The target is a YdhG-like domain-containing protein from Enterococcus.

Target sequence: MKDINEFFSTISEPEHRKRAEELFDWTMKSYPQFNVVIKWNQPMFTDHGTFIIAYSSSKKHLSIAPETVAISAFKEAIEKSGYQHTDNIIKITWDQPIDFSLLKKIIDYNIQEKIDYTKFWRE

Starting minibinder sequence: QKTYLVSEAAMKEFLRRLLDVPGGRILAEWMIADLEDGMSYSDTFNDYAPLDPELVALGEKTRAEVQ

Predicted complex (target, then binder):
């Protein structure tokens, strides 16, 4: 889609861009029911209209935003994968591998917890 | 595309005001991560805001109100 290509174009390092494309492609293949909403020039993934997860990039890392509740639920697993995090984002440096098994657990948790939720945001 | 000059004081207040925008905590965290990576206040604002009229308006109001 044009809007997602704008996101990739902001990632100037080719290897970083390839990593972000890999993450996006994995997400859409794993969750074909997701819709992508581009907000603040960043891809946000929704299921039945509610936010599930968003990705962003910075110079030093990918950022994964799965909402505060999901970070709290997976705090120990996130840290075991070697990732730094805040209450709101997980940071995967460009030299760290993407732990797709962890991401799957986080996304599946959000899909299940929000199965009856109709608002775009939890809060 | 228009770009904006954003002082430290304006950026700090903008980030604070983002807490009242739906989903704004996520955006604030992305902007803070960019600042920690060494991006200037203006470059950080301009990476996210100019395509979103709501953010442009919030930024203009913030800069006008910050001394």
């Amino acid at each position: 889609m044009k809007d997602i290509n704008e996101f990739f174009s902001t990632i100037s390092e080719p290897e970083h861009r390839k990593r972000a494309e890999e993450l996006f492609d994995w997400t859409m293949k794993s969750y074909p029911q997701f819709n992508v909403v581009i907000k603040w020039n960043q891809p946000m993934f929704t299921d039945h209209g509610t936010f599930i997860i968003a990705y962003s990039s910075s110079k030093k890392h990918l950022s994964i935003a799965p909402e505060t509740v999901a970070i709290s639920a997976f705090k120990e697993a996130i840290e075991k994968s070697g990732y730094q995090h805040t209450d709101n984002i997980i940071k995967i440096t460009w030299d760290q591998p993407i732990d797709f098994s962890l991401l799957k657990k986080i996304i599946d948790y959000n899909i299940q917890e929000k199965i009856d939720y109709t608002k775009f945001w939890r809060e | 595309q228009k770009t904006y000059l954003v002082s430290e004081a304006a950026m700090k207040e903008f980030l604070r005001r983002l807490l009242d925008v739906p989903g704004g905590r996520i955006l604030a965290e992305w902007m803070i991560a960019d600042l920690e990576d060494g991006m200037s206040y203006s470059d950080t604002f301009n990476d996210y805001a100019p395509l979103d009229p709501e953010l442009v308006a919030l930024g203009e109001k913030t800069r006008a109100e910050v001394q």

All structures and binding effects described here are computed, not measured.

## Variant 1: positions 25 and 47

Binder Arg25 (helix 2) grazes target Asn88, and Asp47 (helix 3) grazes target Asn41. Is weaker binding expected from Arg25 to Lys plus Asp47 to Lys?

Result: No; far better binding is predicted, and this becomes the template, the best design so far and the basis for further replacements. Lys47 hydrogen-bonds to the target's Ser57 backbone and, through its own backbone, to Asn41. These bonds may outweigh binder Glu36's lost salt bridge to target Lys91, though neither replacement is tested alone.

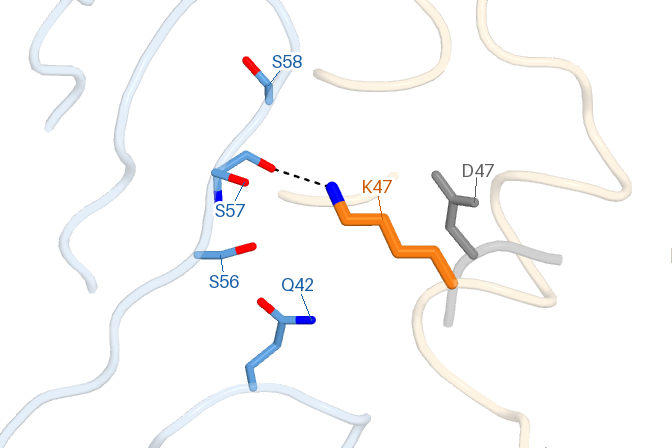
Asp47 to Lys, with the old side chain gray, the new one orange, and target Gln42, Ser56, Ser57 and Ser58 blue. Throughout, dashed lines are the polar contacts of just the one model drawn; a bond that most other predictions lack is treated as absent in the text.

## Variant 2: positions 29 and 37

In helix 2, binder Glu29 hydrogen-bonds to target Thr86 and Asn88, and Asp37 to target Ser58. What do Glu29 to Val and Asp37 to Tyr do to predicted affinity?

Result: They sharply reduce predicted affinity. No reliable binding arrangement emerges, so the loss of those polar bonds is only a possible cause.

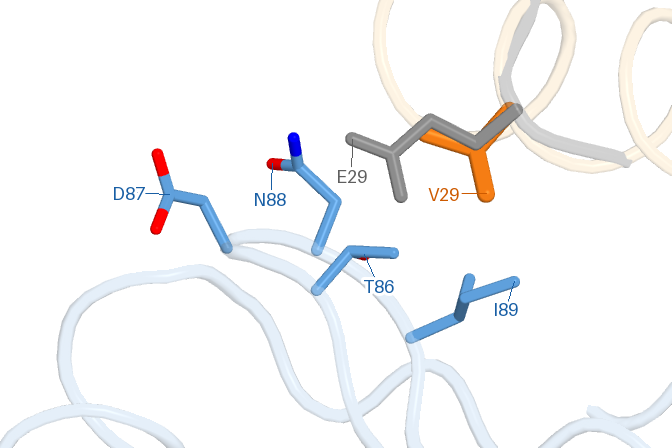
Glu29 to Val, overlaid on the template's pose, near target Thr86, Asn88 and Ile89.

## Variant 3: positions 27 and 37

Binder Leu27 rests against target Trp40, while Asp37 meets target Ser58 and Lys60. Are Leu27 to Arg and Asp37 to Pro expected to raise, lower or preserve binding?

Result: They greatly lower predicted binding, and the binder cannot be placed with confidence. Arginine brings charge to a hydrophobic contact and proline may distort helix 2; either could be responsible.

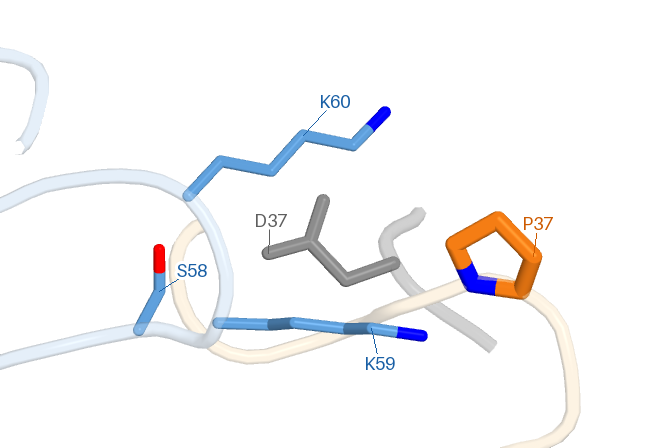
Asp37 to Pro, overlaid on the template's pose, near target Ser58, Lys59 and Lys60.

## Variant 4: position 22

Binder loop residue Pro22 lies against target Trp121 and makes a backbone hydrogen bond to it. Is the Pro22 to Tyr variant expected to bind more weakly or more strongly?

Result: Probably neither; predicted binding is roughly equal, and the template stays. Tyrosine also reaches target Glu123, but mainly preserves the Trp121 contacts, which apparently do not require proline.

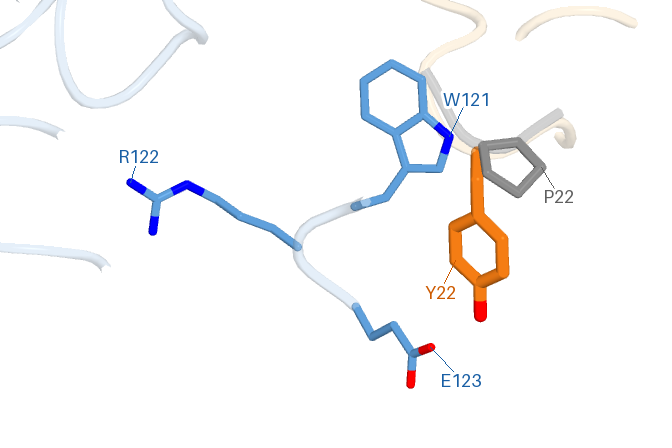
Pro22 to Tyr beside target Trp121, Arg122 and Glu123.

## Variant 5: position 48

Binder Tyr48 (helix 3) sits against target Trp40 and Gln42. Might the Tyr48 to Leu variant be expected to bind more poorly?

Result: Yes, far poorer binding is expected. Leucine scarcely reaches either residue, and binder Lys47 loses its bond to target Asn41. A shorter, branched side chain probably cannot replace the ring's broad face.

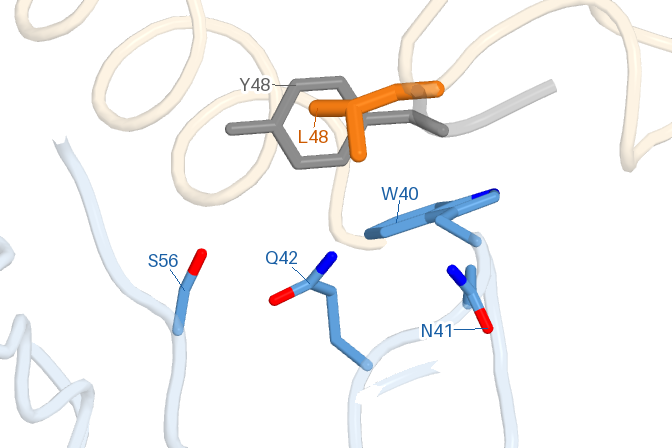
Tyr48 to Leu beside target Trp40, Asn41 and Gln42.

## Variant 6: positions 24 and 48

Binder Gly24 (helix 2) skims target Trp40, which binder Tyr48 also contacts. Is weaker binding expected from Gly24 to Asn together with Tyr48 to Leu?

Result: Yes, much weaker binding is predicted. Asn24 adds little contact, and although Leu48 meets target Gln42, binder Lys47 again loses its bond to target Asn41. Given variant 5, leucine is the likelier cause.

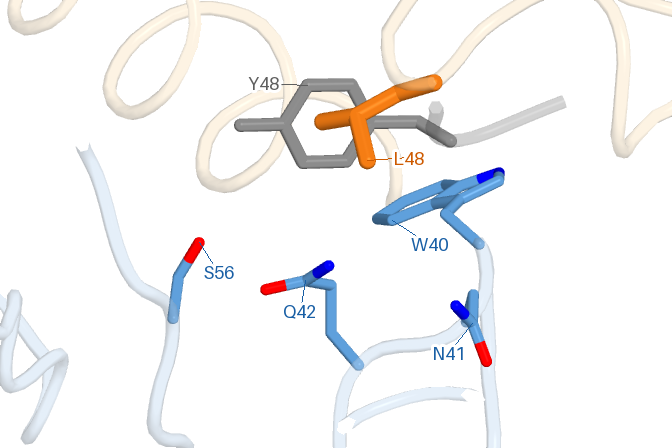
Tyr48 to Leu near target Trp40, Gln42 and Ser56.

## Variant 7: position 52

Binder loop residue Asp52 touches and hydrogen-bonds to target Trp40. What does Asp52 to Ile do to computed affinity?

Result: It reduces predicted affinity. Isoleucine lies against target Lys39 and Trp40, but its side chain cannot hydrogen-bond, and the extra packing apparently fails to compensate.

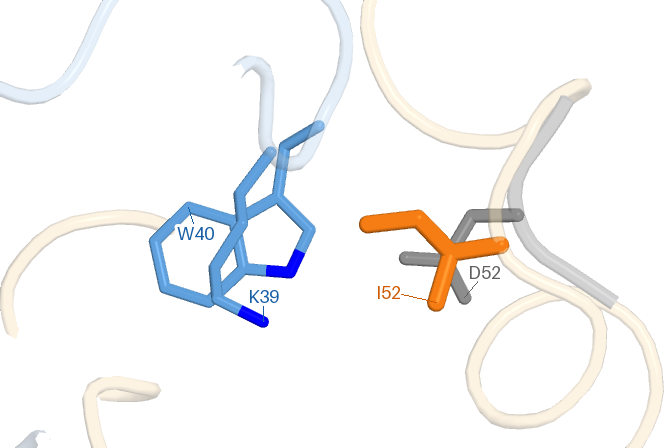
Asp52 to Ile beside target Lys39 and Trp40.

## Variant 8: position 29

Binder Glu29 hydrogen-bonds to target Thr86 and Asn88 and leans on Ile89. Is Glu29 to Asp expected to raise, lower or preserve binding?

Result: It raises predicted binding, and Asp29 enters the template. The contacts are unchanged and do not explain the gain; perhaps the shorter side chain gives up less freedom on binding.

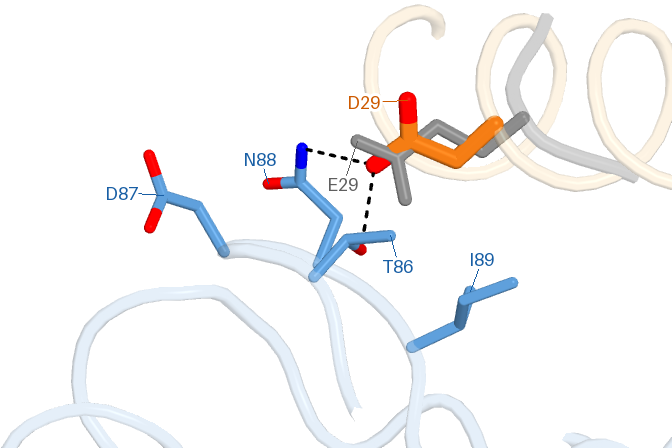
Glu29 to Asp beside target Thr86, Asn88 and Ile89.

## Variant 9: position 47

Binder Lys47 bonds to target Asn41 and the Ser57 backbone. Is the Lys47 to Gln variant expected to bind more weakly than the template, or more strongly?

Result: More weakly, by prediction. Glutamine keeps the backbone bond to Asn41 but loses Ser57, suggesting that lysine's reach and positive tip suit that stretch of target backbone.

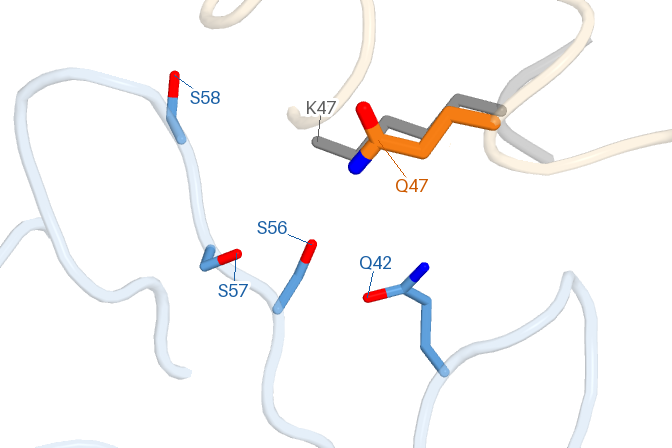
Lys47 to Gln near target Ser56, Ser57 and Ser58.

## Variant 10: position 20

Binder Asp20 (helix 1) has no lasting contact with the target. Might the Asp20 to Arg variant be predicted to bind more poorly?

Result: No; similar binding is expected, and the template stays. Arginine makes no consistent contact either, which probably explains why reversing the charge is tolerated.

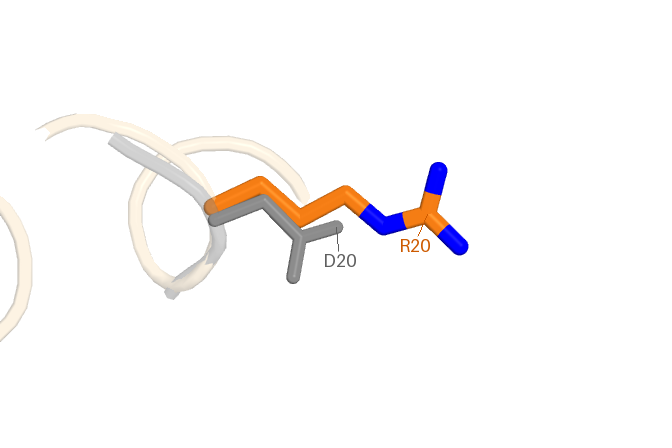
Asp20 to Arg, with no target residue close enough to draw.

## Variant 11: positions 23 and 55

Binder loop residue Gly23 brushes target Trp40 and Trp121, and Leu55 (helix 4) rests on target Trp40. Is weaker binding expected from Gly23 to Met plus Leu55 to Met?

Result: No, comparable binding is predicted, and neither is kept. Met23 settles against target Trp40, Met44 and Phe51, but Met55 only skims Trp40. Binder Pro22 also loses target Trp121, and Ile26 loses target Phe51, so gains and losses may cancel.

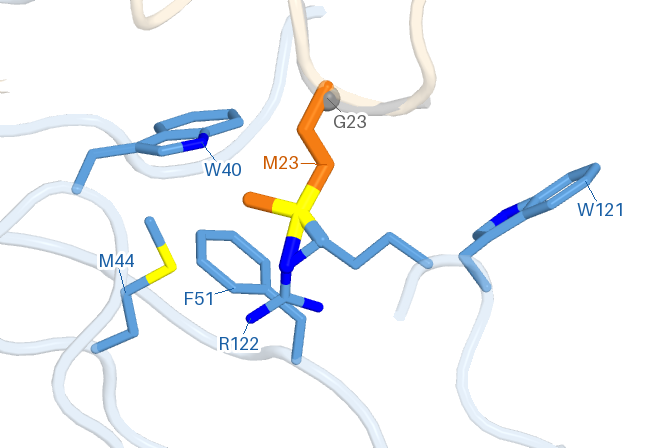
Gly23 to Met among target Trp40, Met44, Phe51 and Trp121.

## Variant 12: position 20

Binder Asp20 still lacks a regular target partner. What is Asp20 to Asn expected to do to affinity?

Result: It leaves predicted affinity about the same, and the template stays. Asn20 likewise finds no partner, suggesting that charge matters little here. Binder Glu36 regains its salt bridge to target Lys91 without evident benefit.

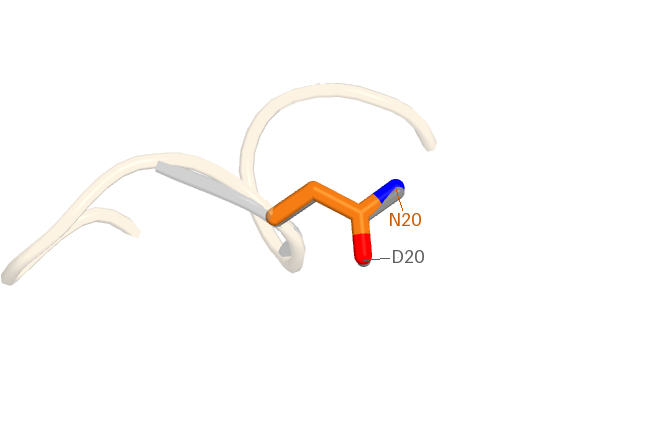
Asp20 to Asn, with no target residue near enough to show.

## Variant 13: positions 25 and 48

Binder Lys25 grazes target Asn88, while Tyr48 presses on target Trp40 and Gln42. Are Lys25 to Ala and Tyr48 to His expected to raise, lower or preserve binding?

Result: They lower predicted binding. His48 keeps both partners and bonds to the Trp40 backbone, while binder Ile26 loses target Phe51. The smaller ring may fit less well, but the contacts give no clear explanation, and Ala25 could contribute.

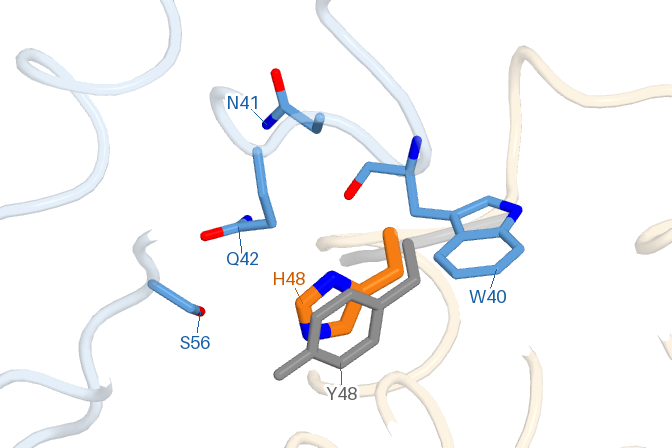
Tyr48 to His beside target Trp40, Asn41 and Gln42.

## Variant 14: positions 25 and 62

Binder Lys25 hardly reaches target Asn88, and binder Thr62 (helix 4) has no persistent target contact. Is a variant with Lys25 to Arg and Thr62 to Val expected to bind more weakly or more strongly?

Result: Probably neither; modelled binding and contacts are similar, and the template stays. Restoring Arg25 seems to cost little, which points to Lys47 as the source of variant 1's gain.

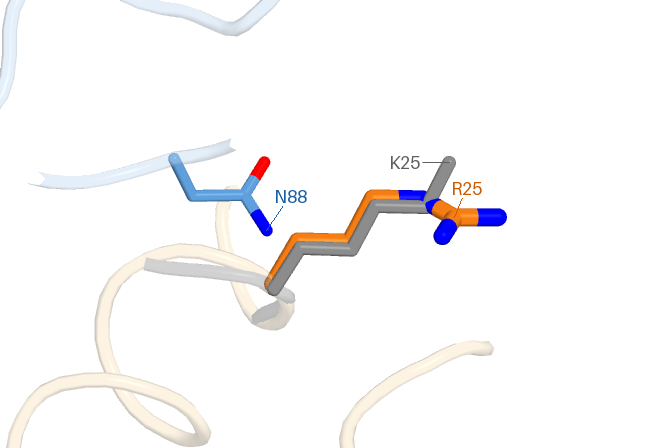
Lys25 to Arg beside target Asn88.

## Variant 15: positions 23 and 52

Binder Gly23 lightly touches target Trp40 and Trp121, and Asp52 hydrogen-bonds to target Trp40. Might a variant with Gly23 to Tyr plus Asp52 to Val be predicted to bind more poorly?

Result: Yes, far poorer binding is expected. Tyr23 engages target Trp121 and Arg122, but binder Pro22 and Ile26 lose hold of that tryptophan, possibly crowded out. Val52 touches Trp40 without hydrogen-bonding, echoing variant 7, so both replacements may hurt.

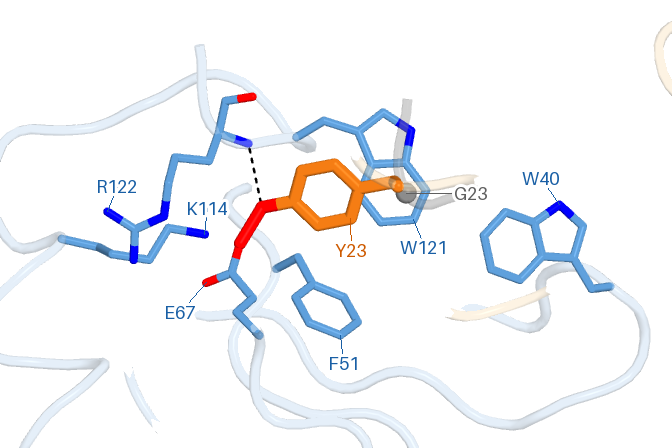
Gly23 to Tyr among target Trp40, Phe51, Trp121 and Arg122.

## Variant 16: positions 34 and 46

Binder Asp34 (helix 2) skims target Ser57 and Ser58, and Asn46 (helix 3) skims target Asn41. Is weaker binding expected from Asp34 to Pro with Asn46 to Leu?

Result: Yes, much weaker binding is predicted. Neither new residue makes firm contact, and binder Trp30 and Asp37 lose their bonds to target Ser63 and Ser58, respectively. Those losses flank Pro34, suggesting a distorted helix, though Leu46 may share the blame.

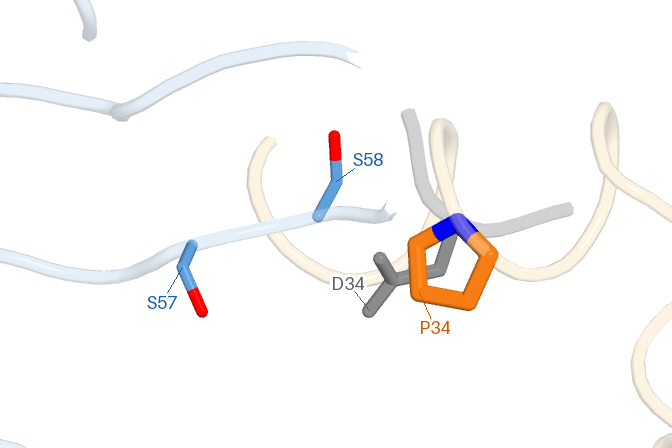
Asp34 to Pro near target Ser57 and Ser58.

## Variant 17: positions 37 and 51

Binder Asp37 bonds to target Ser58 and touches Lys60, while binder loop residue Leu51 brushes target Met1 and Asn41. What are Asp37 to Glu and Leu51 to Asn expected to do to affinity?

Result: They raise predicted affinity, and both enter the template. Glu37 keeps the old contacts and adds hydrogen bonds to target His61 and the Lys59 and Lys60 backbone, probably through its longer reach. Asn51 hydrogen-bonds to target Asn41, so either replacement could contribute.

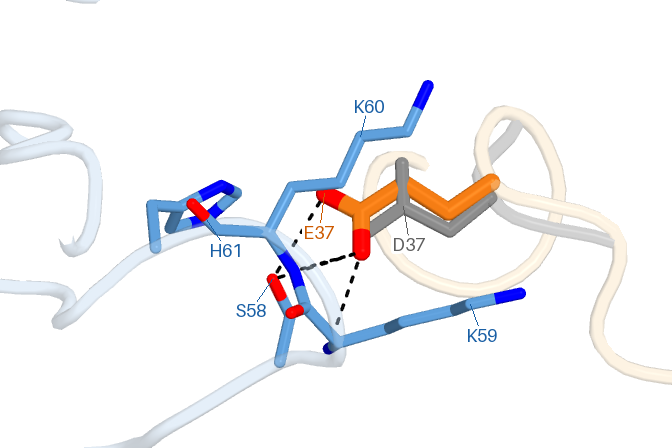
Asp37 to Glu beside target Ser58, Lys59, Lys60 and His61.

## Variant 18: positions 46 and 47

Binder Asn46 grazes target Asn41, and Lys47 bonds to target Asn41 and Ser57. Are Asn46 to His and Lys47 to Arg expected to raise, lower or preserve binding?

Result: They lower predicted binding. Both positions keep their contacts, but binder Asn51 loses its bond to target Asn41. The bulkier side chains may unsettle this polar patch.

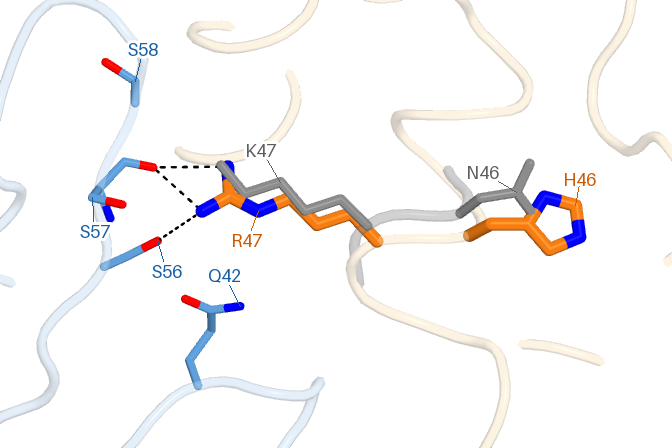
Lys47 to Arg and Asn46 to His, with target Gln42, Ser56, Ser57 and Ser58.

## Variant 19: positions 30 and 33

In helix 2, binder Trp30 covers target Gln42, Met44, Ala54, Ser56, Ala65 and Ile89 and hydrogen-bonds to Ser63. Binder Ala33 just reaches target His61 and Lys91. Is a variant with Trp30 to Val plus Ala33 to Gln expected to bind more weakly or more strongly?

Result: More weakly, by prediction. Val30 retains only Ile89. Gln33 meets target His61 and Ile89 and bonds to Lys91, but this probably cannot replace the large ring's coverage of the target's strands.

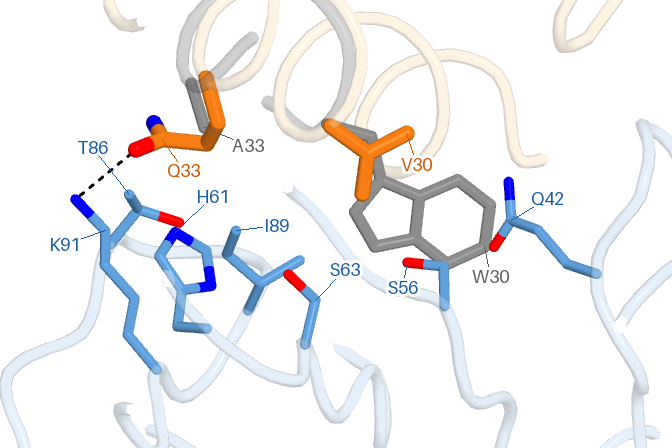
Trp30 to Val and Ala33 to Gln, with target Gln42, His61, Ser63, Ile89 and Lys91.

## Which design ranks highest?

Variant 17 does, with far better predicted binding than the start and a confidently modelled interface. It carries Arg25 to Lys, Glu29 to Asp, Asp37 to Glu, Asp47 to Lys and Leu51 to Asn.

Final sequence: QKTYLVSEAAMKEFLRRLLDVPGGKILADWMIADLEEGMSYSDTFNKYAPNDPELVALGEKTRAEVQ

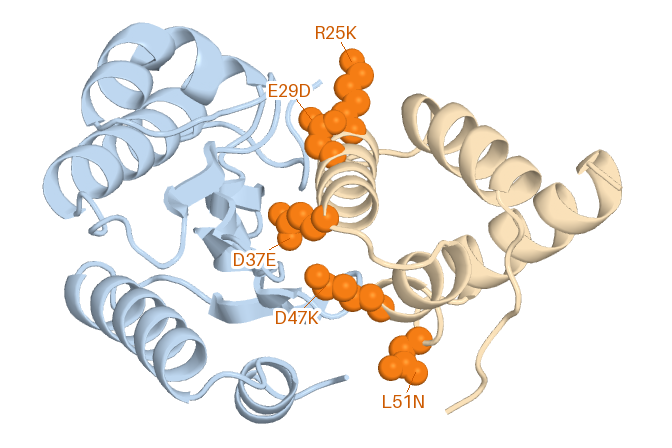
The final complex, with the target pale blue, the binder pale orange and side chains that differ from the start as orange spheres.

## What does this target want from a binder?

The predictions favor large aromatic side chains on the binder: Trp30 across the target's strands and Tyr48 against target Gln42. Around them, binder Leu27 and Leu55 supply hydrophobic contact with target Trp40, as Pro22 and Ile26 do with target Trp121.

At polar contacts, length appears to matter as well as charge. The favored binder residues are a short acid at 29 for target Thr86 and Asn88, lysine at 47 for the target's Ser57 backbone, and aspartate at 52 for target Trp40. Glutamate at 37, reaching target Ser58 through His61, and asparagine at 51, facing target Asn41, are favored as a pair.

The predictions disfavor leucine at binder position 48, glutamine at 47 and branched hydrophobic residues at 52. Paired replacements also argue, less directly, against shrinking Trp30 or putting proline in helix 2. Position 20 tolerates changes of charge, while added bulk at 22 or 23 brings no predicted gain in these variants.